# A minibinder against an arrestin-like protein

The starting design is a 77-residue minibinder that lays a strand along a strand of its target and rests a helix against the neighbouring surface. The target is an arrestin-like N-terminal domain-containing protein from the TACK group, and the sequence may cover just one domain.

Target sequence: MGLRIDVRITNVSGERLWDYDKPLPSRASLSIDINIMEPTRTQGGMEAPFMFMISYSPPLAHISVKGRVVVTGTNEEVEGMVQEHKRSRQPPAPLLQAVSTACLAEAIVLCRSLNVPPPIPPLTPPPSQPERSQEGGPLSYTR

Starting binder: GLLTEEEVFEAYKGFMAIKDPKEALEKFGKWLKEEMEKGNLPYKDIRVKPEKMKISKKGEFSLRLEIEFEYLSPEEQ

Backbone model:
């Protein structure tokens, strides 16, 4: 028996800012902002709103993912997590891992739709064959 | 050859199991640079910097992560 962490995304947003008629810059930076806000106790544990934002310099795109992270478990398990967080003065790694993982997965999809560099390189499809179920898709992600 | 997005994402998840998020992201950034130097990424420069981390007494957490990169030109690939 252990804590369960569920990331419930409620909004995904993406806007391309870079003119298609201009070549993409060969050098850029991106900033990822992750905020997990003040948690609220619930019957089964606790929950907190989160916001995940990506911006680029020069401005290629703006991407955001918002939602709530929900932690469930016994009162003892949840209180243990709260006390460990207070004691360590560090964010709970499983919470950050869960939120960032879910949000990065969505951001990668949005970046492909907007044709901008994703926040985690590289841009090629996986070499394993989840895509092999479809051989002749008209959409191409070749580079 | 080049790493896939899945392989990079799996590495990210592995590093993020490290308890200290700053250490986790610094190690991920170092790993990306090493793979770039091996020719396994399409960059001639990539850096990952955790810039800001705050934890409030109410349990609020914020983190800013900055990634700087420069692609190889088609001629360099």
């Amino acid at each position: 028996m252990g804590l369960r962490i569920d990331v419930r995304i409620t909004n995904v947003s993406g806007e391309r800012l870079w003119d298609y008629d201009k070549p993409l810059p060969s050098r850029a930076s991106l900033s990822i902002d992750i905020n997990i806000m003040e948690p609220t106790r619930t019957q089964g544990g606790m929950e907190a709103p989160f916001m995940f934002m990506i911006s680029y310099s020069p401005p290629l795109a703006h991407i955001s993912v918002k939602g709530r992270v929900v932690v469930t478990g016994t009162n003892e398990e949840v209180e243990g997590m709260v006390q460990e967080h207070k004691r360590s003065r560090q964010p709970p790694a499983p919470l950050l891992q869960a939120v960032s993982t879910a949000c990065l997965a969505e951001a990668i999809v949005l970046c492909r739709s907007l044709n901008v560099p994703p926040p985690i390189p590289p841009l090629t499809p996986p070499p394993s064959q989840p895509e092999r179920s479809q051989e002749g898709g008209p959409l191409s992600y070749t580079r | 050859g080049l790493l896939t997005e899945e392989e990079v994402f799996e590495a990210y998840k592995g590093f993020m199991a490290i308890k200290d998020p700053k250490e986790a992201l610094e190690k991920f950034g170092k790993w990306l640079k090493e793979e770039m130097e091996k020719g396994n990424l399409p960059y001639k420069d990539i850096r990952v910097k955790p810039e800001k981390m705050k934890i409030s007494k109410k349990g609020e957490f914020s983190l800013r992560l900055e990634i700087e990169f420069e692609y190889l030109s088609p001629e360099e690939q």

All structures here are predicted, and every verdict on binding is computed from their interfaces rather than measured.

The binder's second strand and the loop after it, from Phe61 to Tyr71, form backbone hydrogen bonds with the target from Ile36 back to Ser26. On the binder's first helix, Phe9, Tyr12 and Met16 cover the target helix bearing Leu96 and Leu104, while Glu5 and Val8 reach the target's proline-rich loop around Pro122. Each round mutates the best design so far, called the reference.

## The helices and their neighbours

Round 1 changes Glu5 to Gln and Met16 to Asn, and predicted binding falls. Binder residue 5 loses its salt bridge to target Arg112. Asn16 hydrogen-bonds to target Ser100 and Thr101 but gives up methionine's packing against Leu96 and Gln97, and the binder shifts. The new polar contacts may not repay these losses, though neither mutation is tested alone.

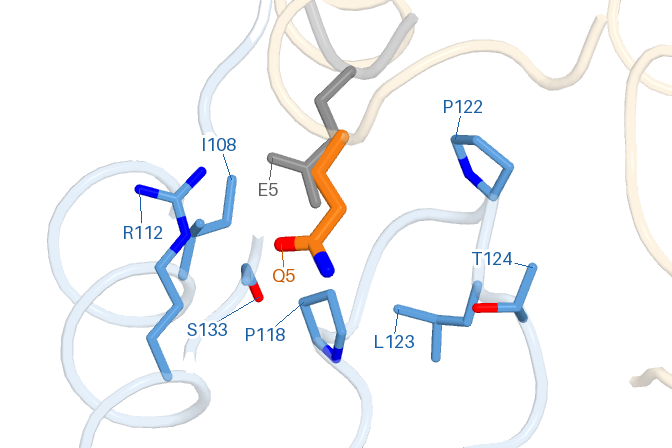
Glu5 to Gln, with the old side chain gray, the new one orange and target residues, including Arg112, Pro118 and Pro122, blue. The close-ups each come from a single predicted structure, whose polar contacts are dashed; the discussion ignores those that don't recur across predictions.

Round 2 examines Met16 to Arg with Tyr43 to Arg, and the result is a large predicted loss. The original side chains lie against target Leu96, Gln97 and Pro121. The variant cannot be placed reliably, so its contacts are unknown, but charged groups plausibly suit these largely nonpolar patches poorly.

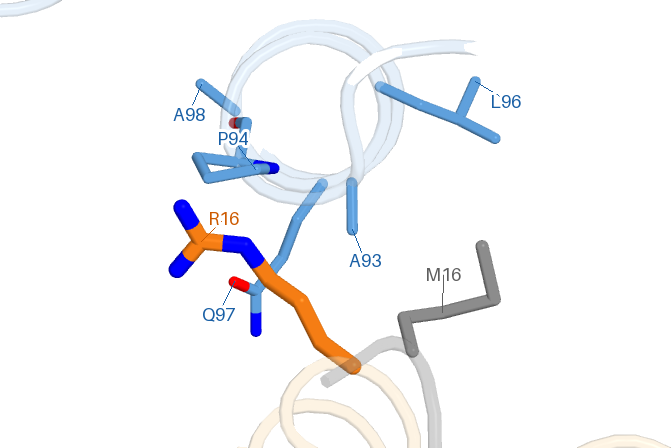
Met16 to Arg near target Leu96 and Gln97, with the variant laid onto the reference pose.

In round 3, incorporating Pro21 to Lys and Leu65 to Ala is predicted to reduce affinity. Lys21 still reaches target Leu96 but no longer Pro91. Ala65 keeps the backbone bond to target Ile32 without leucine's side-chain packing. Either loss of nonpolar contact could be responsible.

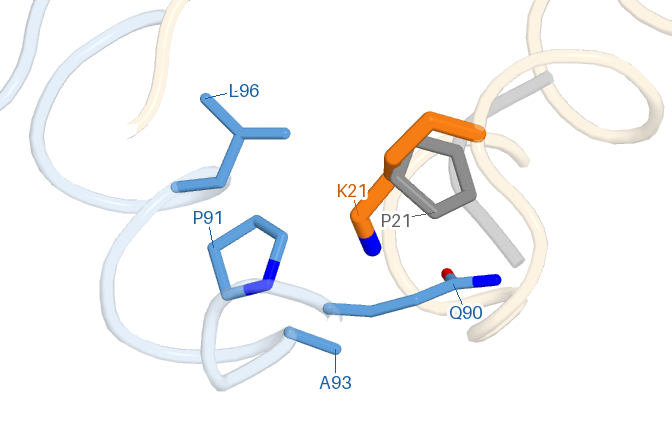
Pro21 to Lys beside target Pro91 and Leu96.

## The paired strand and nearby loops

One would expect the round 4 variant, Thr4 to Leu with Phe61 to Thr, to bind more weakly than the reference. Binder residue 4 only grazes the target in either form. Thr61 preserves strand pairing and contact with target Pro91 but loses the ring's packing against Ile36 and Leu96, making it the likelier cause.

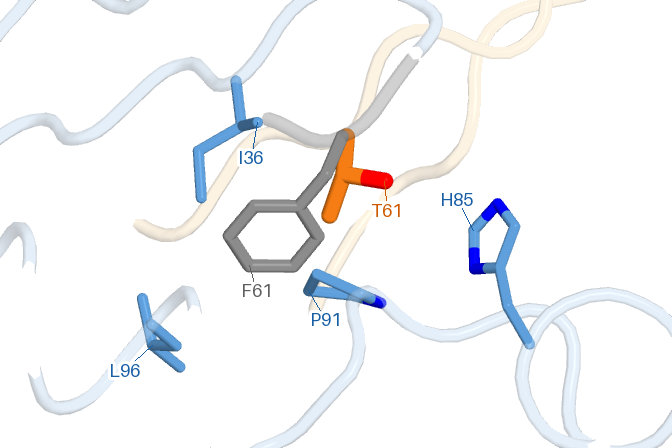
Phe61 to Thr among target Ile36, Pro91 and Leu96.

Round 5, Glu60 to Arg with Leu65 to Lys, greatly weakens modelled binding. Arg60 rests on target Met37 as glutamate does, whereas Lys65 stops packing against target Ile32. The binder shifts, and its Glu5 loses the bridge to target Arg112. A charge beside Ile32 may be what unsettles the interface.

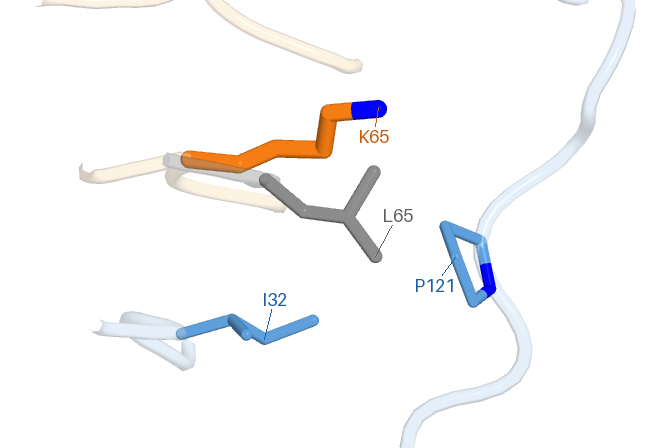
Leu65 to Lys near target Ile32 and Pro121, with the old binder laid onto the new pose.

Round 6 changes Lys19 to Pro, and predicted binding is about level, so the reference stays. This binder loop gives up a salt bridge to target Glu84, and proline merely brushes target Gln90 and Ala93. The bridge apparently contributes little.

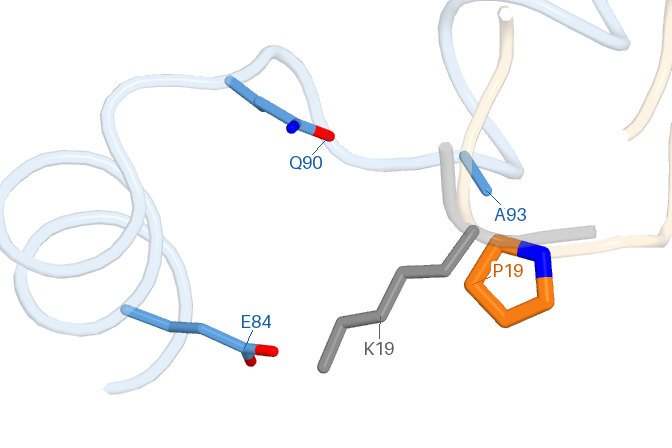
Lys19 to Pro near target Glu84, Gln90 and Ala93.

Round 7 tests Glu70 to Val, and the computed result is a loss. Valine still lies against target Arg27 but cannot form glutamate's salt bridge, which suggests that this charge pair is useful to the reference.

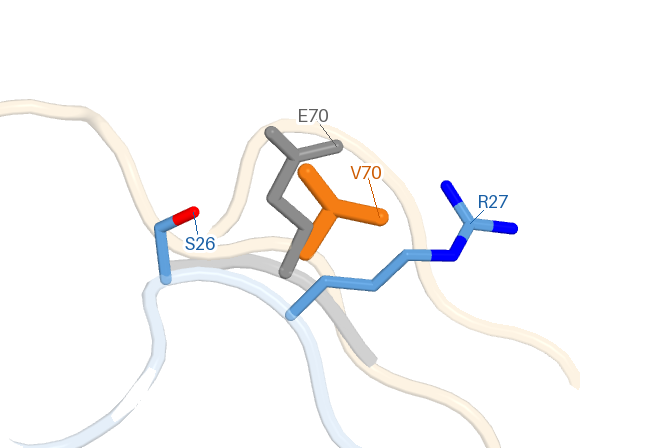
Glu70 to Val beside target Ser26 and Arg27.

In round 8, introducing Leu63 to Glu is predicted to cut affinity sharply. The backbone bond to target Ile34 persists, so the contacts alone do not explain the drop. One possibility is the cost of removing water from a carboxylate near target Ile34 and Leu96.

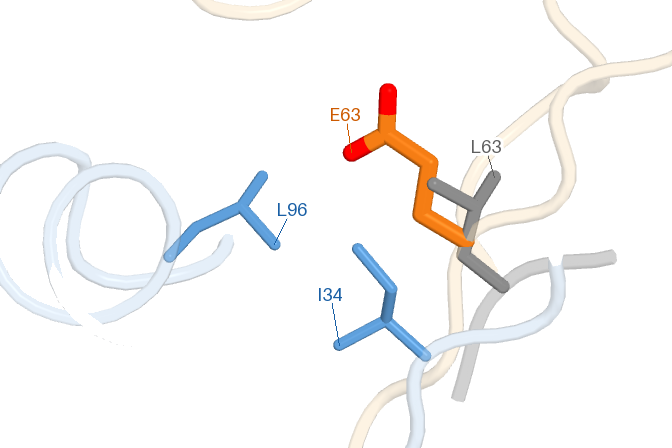
Leu63 to Glu near target Ile34 and Leu96.

## The second helix and the interface rim

The round 9 variant, Pro21 to Ile, is expected to bind more tightly, and it becomes the reference. Both side chains, on the binder's second helix, touch target Pro91 and Leu96. The partners are unchanged, so a snugger nonpolar fit by the larger isoleucine is only an inference.

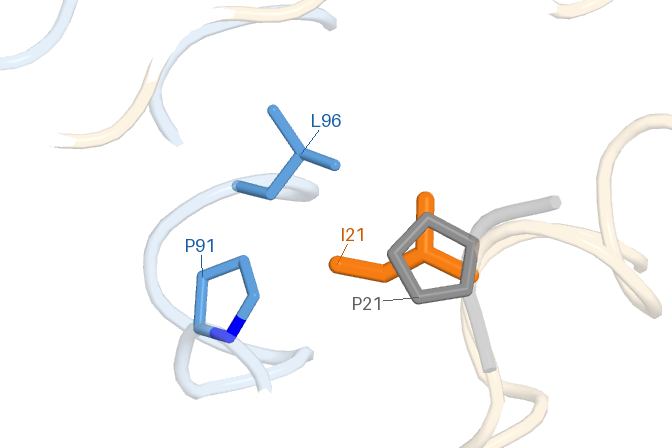
Pro21 to Ile beside target Pro91 and Leu96.

Round 10, Glu5 to Asp with Glu70 to Asp, weakens predicted binding. Each mutation keeps the charge but shortens the side chain. Asp70 still bridges to target Arg27, while Asp5 loses target Arg112 and settles against Pro122. Reach at position 5 may matter, although the binder's Tyr12 and Phe61 also lose some packing.

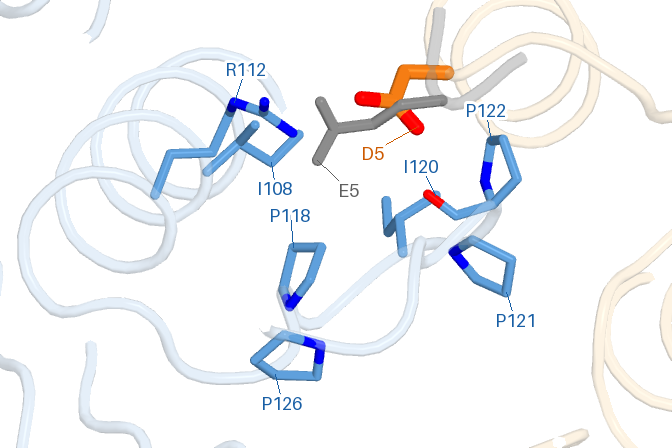
Glu5 to Asp near target Arg112 and Pro122.

Round 11 changes Leu3 to His and Asp45 to Asn, and computed binding goes down. Leu3 only skims target Leu123, but Asp45, on the binder's first strand, forms a salt bridge with target Arg27 in this reference. Neither replacement holds a steady contact. As in round 7, losing an acidic partner for Arg27 is a plausible cause.

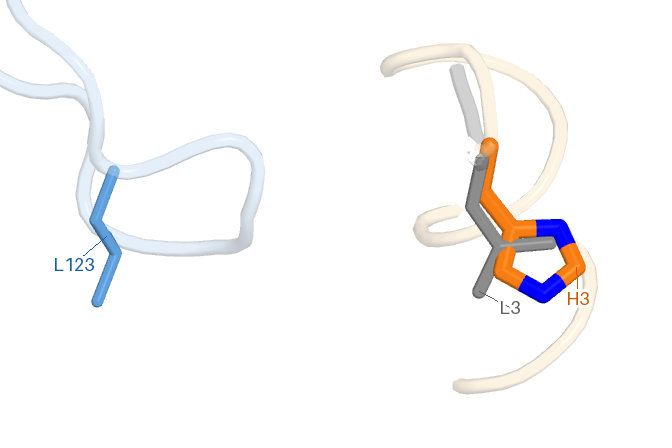
Leu3 to His near target Leu123.

## The strands and the target's proline-rich loop

Round 12 examines Ile46 to Pro with Glu66 to Ile, and the prediction is a large loss. Binder residue 46 lets go of target Pro121, residue 66 loses its hydrogen bond to target Ser31, and the binder moves. Proline lacks a backbone amide hydrogen and may distort the first strand, but its effect is not isolated.

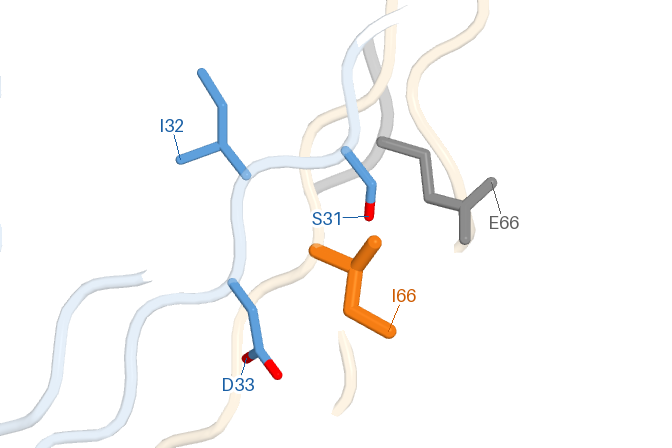
Glu66 to Ile near target Ser31, Ile32 and Asp33, with the old binder laid onto the new pose.

In round 13, incorporating Leu63 to Ala and Leu65 to Asn is predicted to reduce affinity greatly. The backbone bonds to target Ile34 and Ile32 survive, but side-chain packing against Ile32 disappears. The binder shifts, with Met16 leaving target Leu96 and Ile21 leaving target Pro91. Strand pairing seems to need nonpolar bulk alongside it.

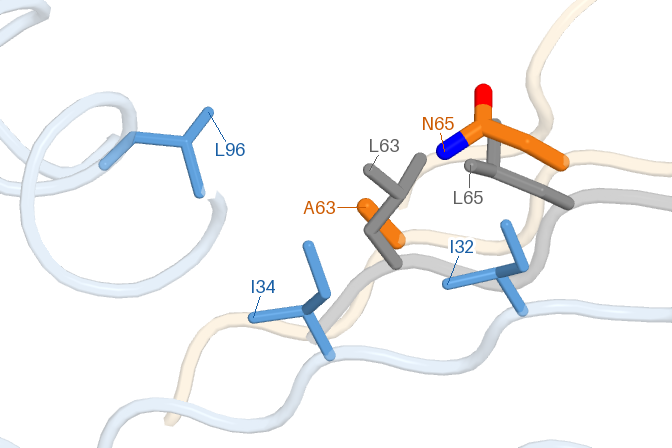
Leu63 to Ala and Leu65 to Asn near target Ile32, Ile34 and Leu96.

One would expect the round 14 variant, Glu5 to Gln with Leu65 to Phe, to bind far more tightly, and both mutations join Ile21 in the reference. Gln5 trades the salt bridge with target Arg112 for a hydrogen bond to the backbone of target Ile120 and packing against Ile108, Pro122 and Leu123. Phe65 keeps both backbone and side-chain contact with target Ile32, and the binder's Leu63 now reaches target Leu96. Gln5 also appears in the round 1 loss, so the gain may come from the larger ring, from glutamine in its new setting, or from both.

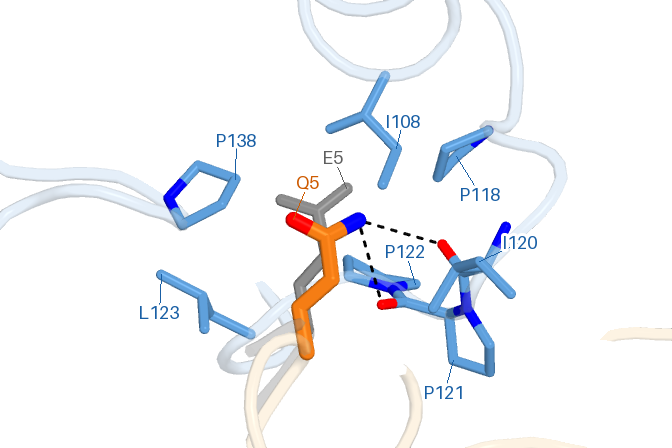
Glu5 to Gln among target Ile108, Ile120, Pro122 and Leu123.

Round 15, Ser62 to Asp with Leu63 to Ala, weakens modelled binding. Asp62 gains a hydrogen bond to target Asn35, as do the binder's Glu60 and Phe61, but Ala63 no longer touches target Leu96. The added polar bonds apparently fail to make up for the missing leucine.

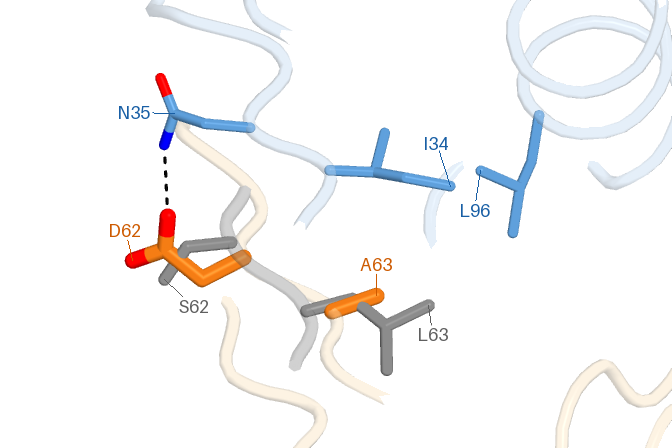
Ser62 to Asp and Leu63 to Ala near target Ile34, Asn35 and Leu96.

Round 16 tests Glu66 to Val with Phe69 to Gln, and the result is a predicted gain, so both are kept. Val66 still lies against target Ser31, and its branched shape generally suits a strand. Gln69 retains the backbone bond to target Ala28, exchanging the ring's contacts with Ala28 and Pro117 for packing against Leu30 and a hydrogen bond to the Pro118 backbone. Either mutation could supply the benefit.

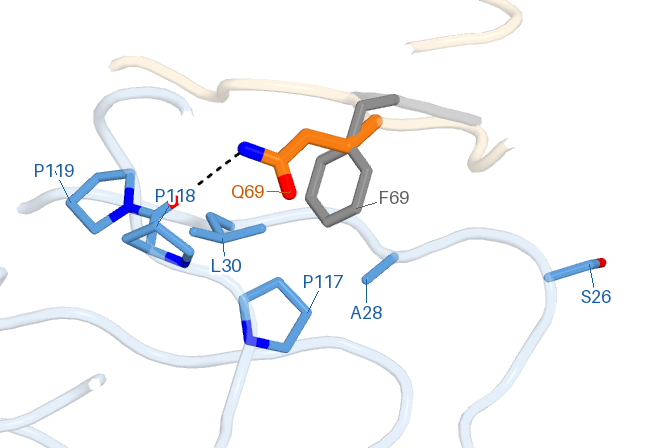
Phe69 to Gln among target Ala28, Leu30, Pro117 and Pro118.

## The whole interface

The best design carries Glu5 to Gln, Pro21 to Ile, Leu65 to Phe, Glu66 to Val and Phe69 to Gln. Its interface is confidently modelled, and its predicted binding is far better than that of the start.

Final binder: GLLTQEEVFEAYKGFMAIKDIKEALEKFGKWLKEEMEKGNLPYKDIRVKPEKMKISKKGEFSLRFVIEQEYLSPEEQ

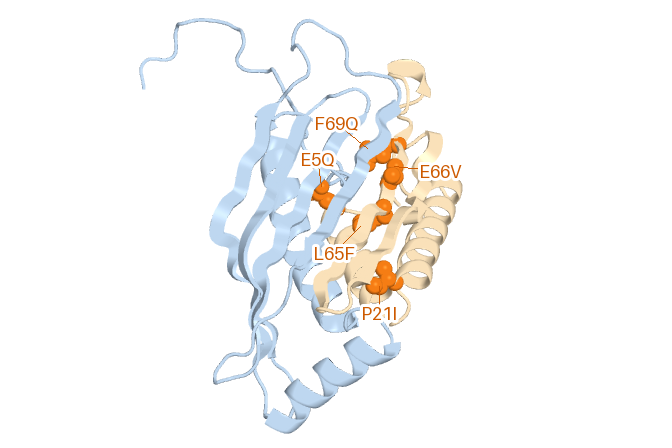
The final complex, with the target pale blue, the binder pale orange and the mutated side chains as orange spheres.

The predictions favor a binder that pairs with the target's strand and backs that pairing with substantial nonpolar side chains: Phe61, Leu63 and Phe65, along target Ile36, Ile34 and Ile32. They also favor nonpolar cover for target Leu96 and Pro91, supplied by Met16 and Ile21. The binder's Phe9 and Tyr12 cover target Leu104 and Ile120, though neither is tested by mutation.

At the target's proline-rich loop, the favored combination keeps binder Tyr43 and Ile46 against Pro121, with glutamines at positions 5 and 69 bonding to the loop's backbone. Acidic residues at binder positions 45 and 70 appear useful near target Arg27, although the final model shows neither salt bridge.

The predictions disfavor small, polar or charged replacements at binder positions 61, 63 and 65, most clearly a charge at 63. Paired mutations also argue for caution with proline at 46, and with trading nonpolar packing at 16 or 63 for extra hydrogen bonds.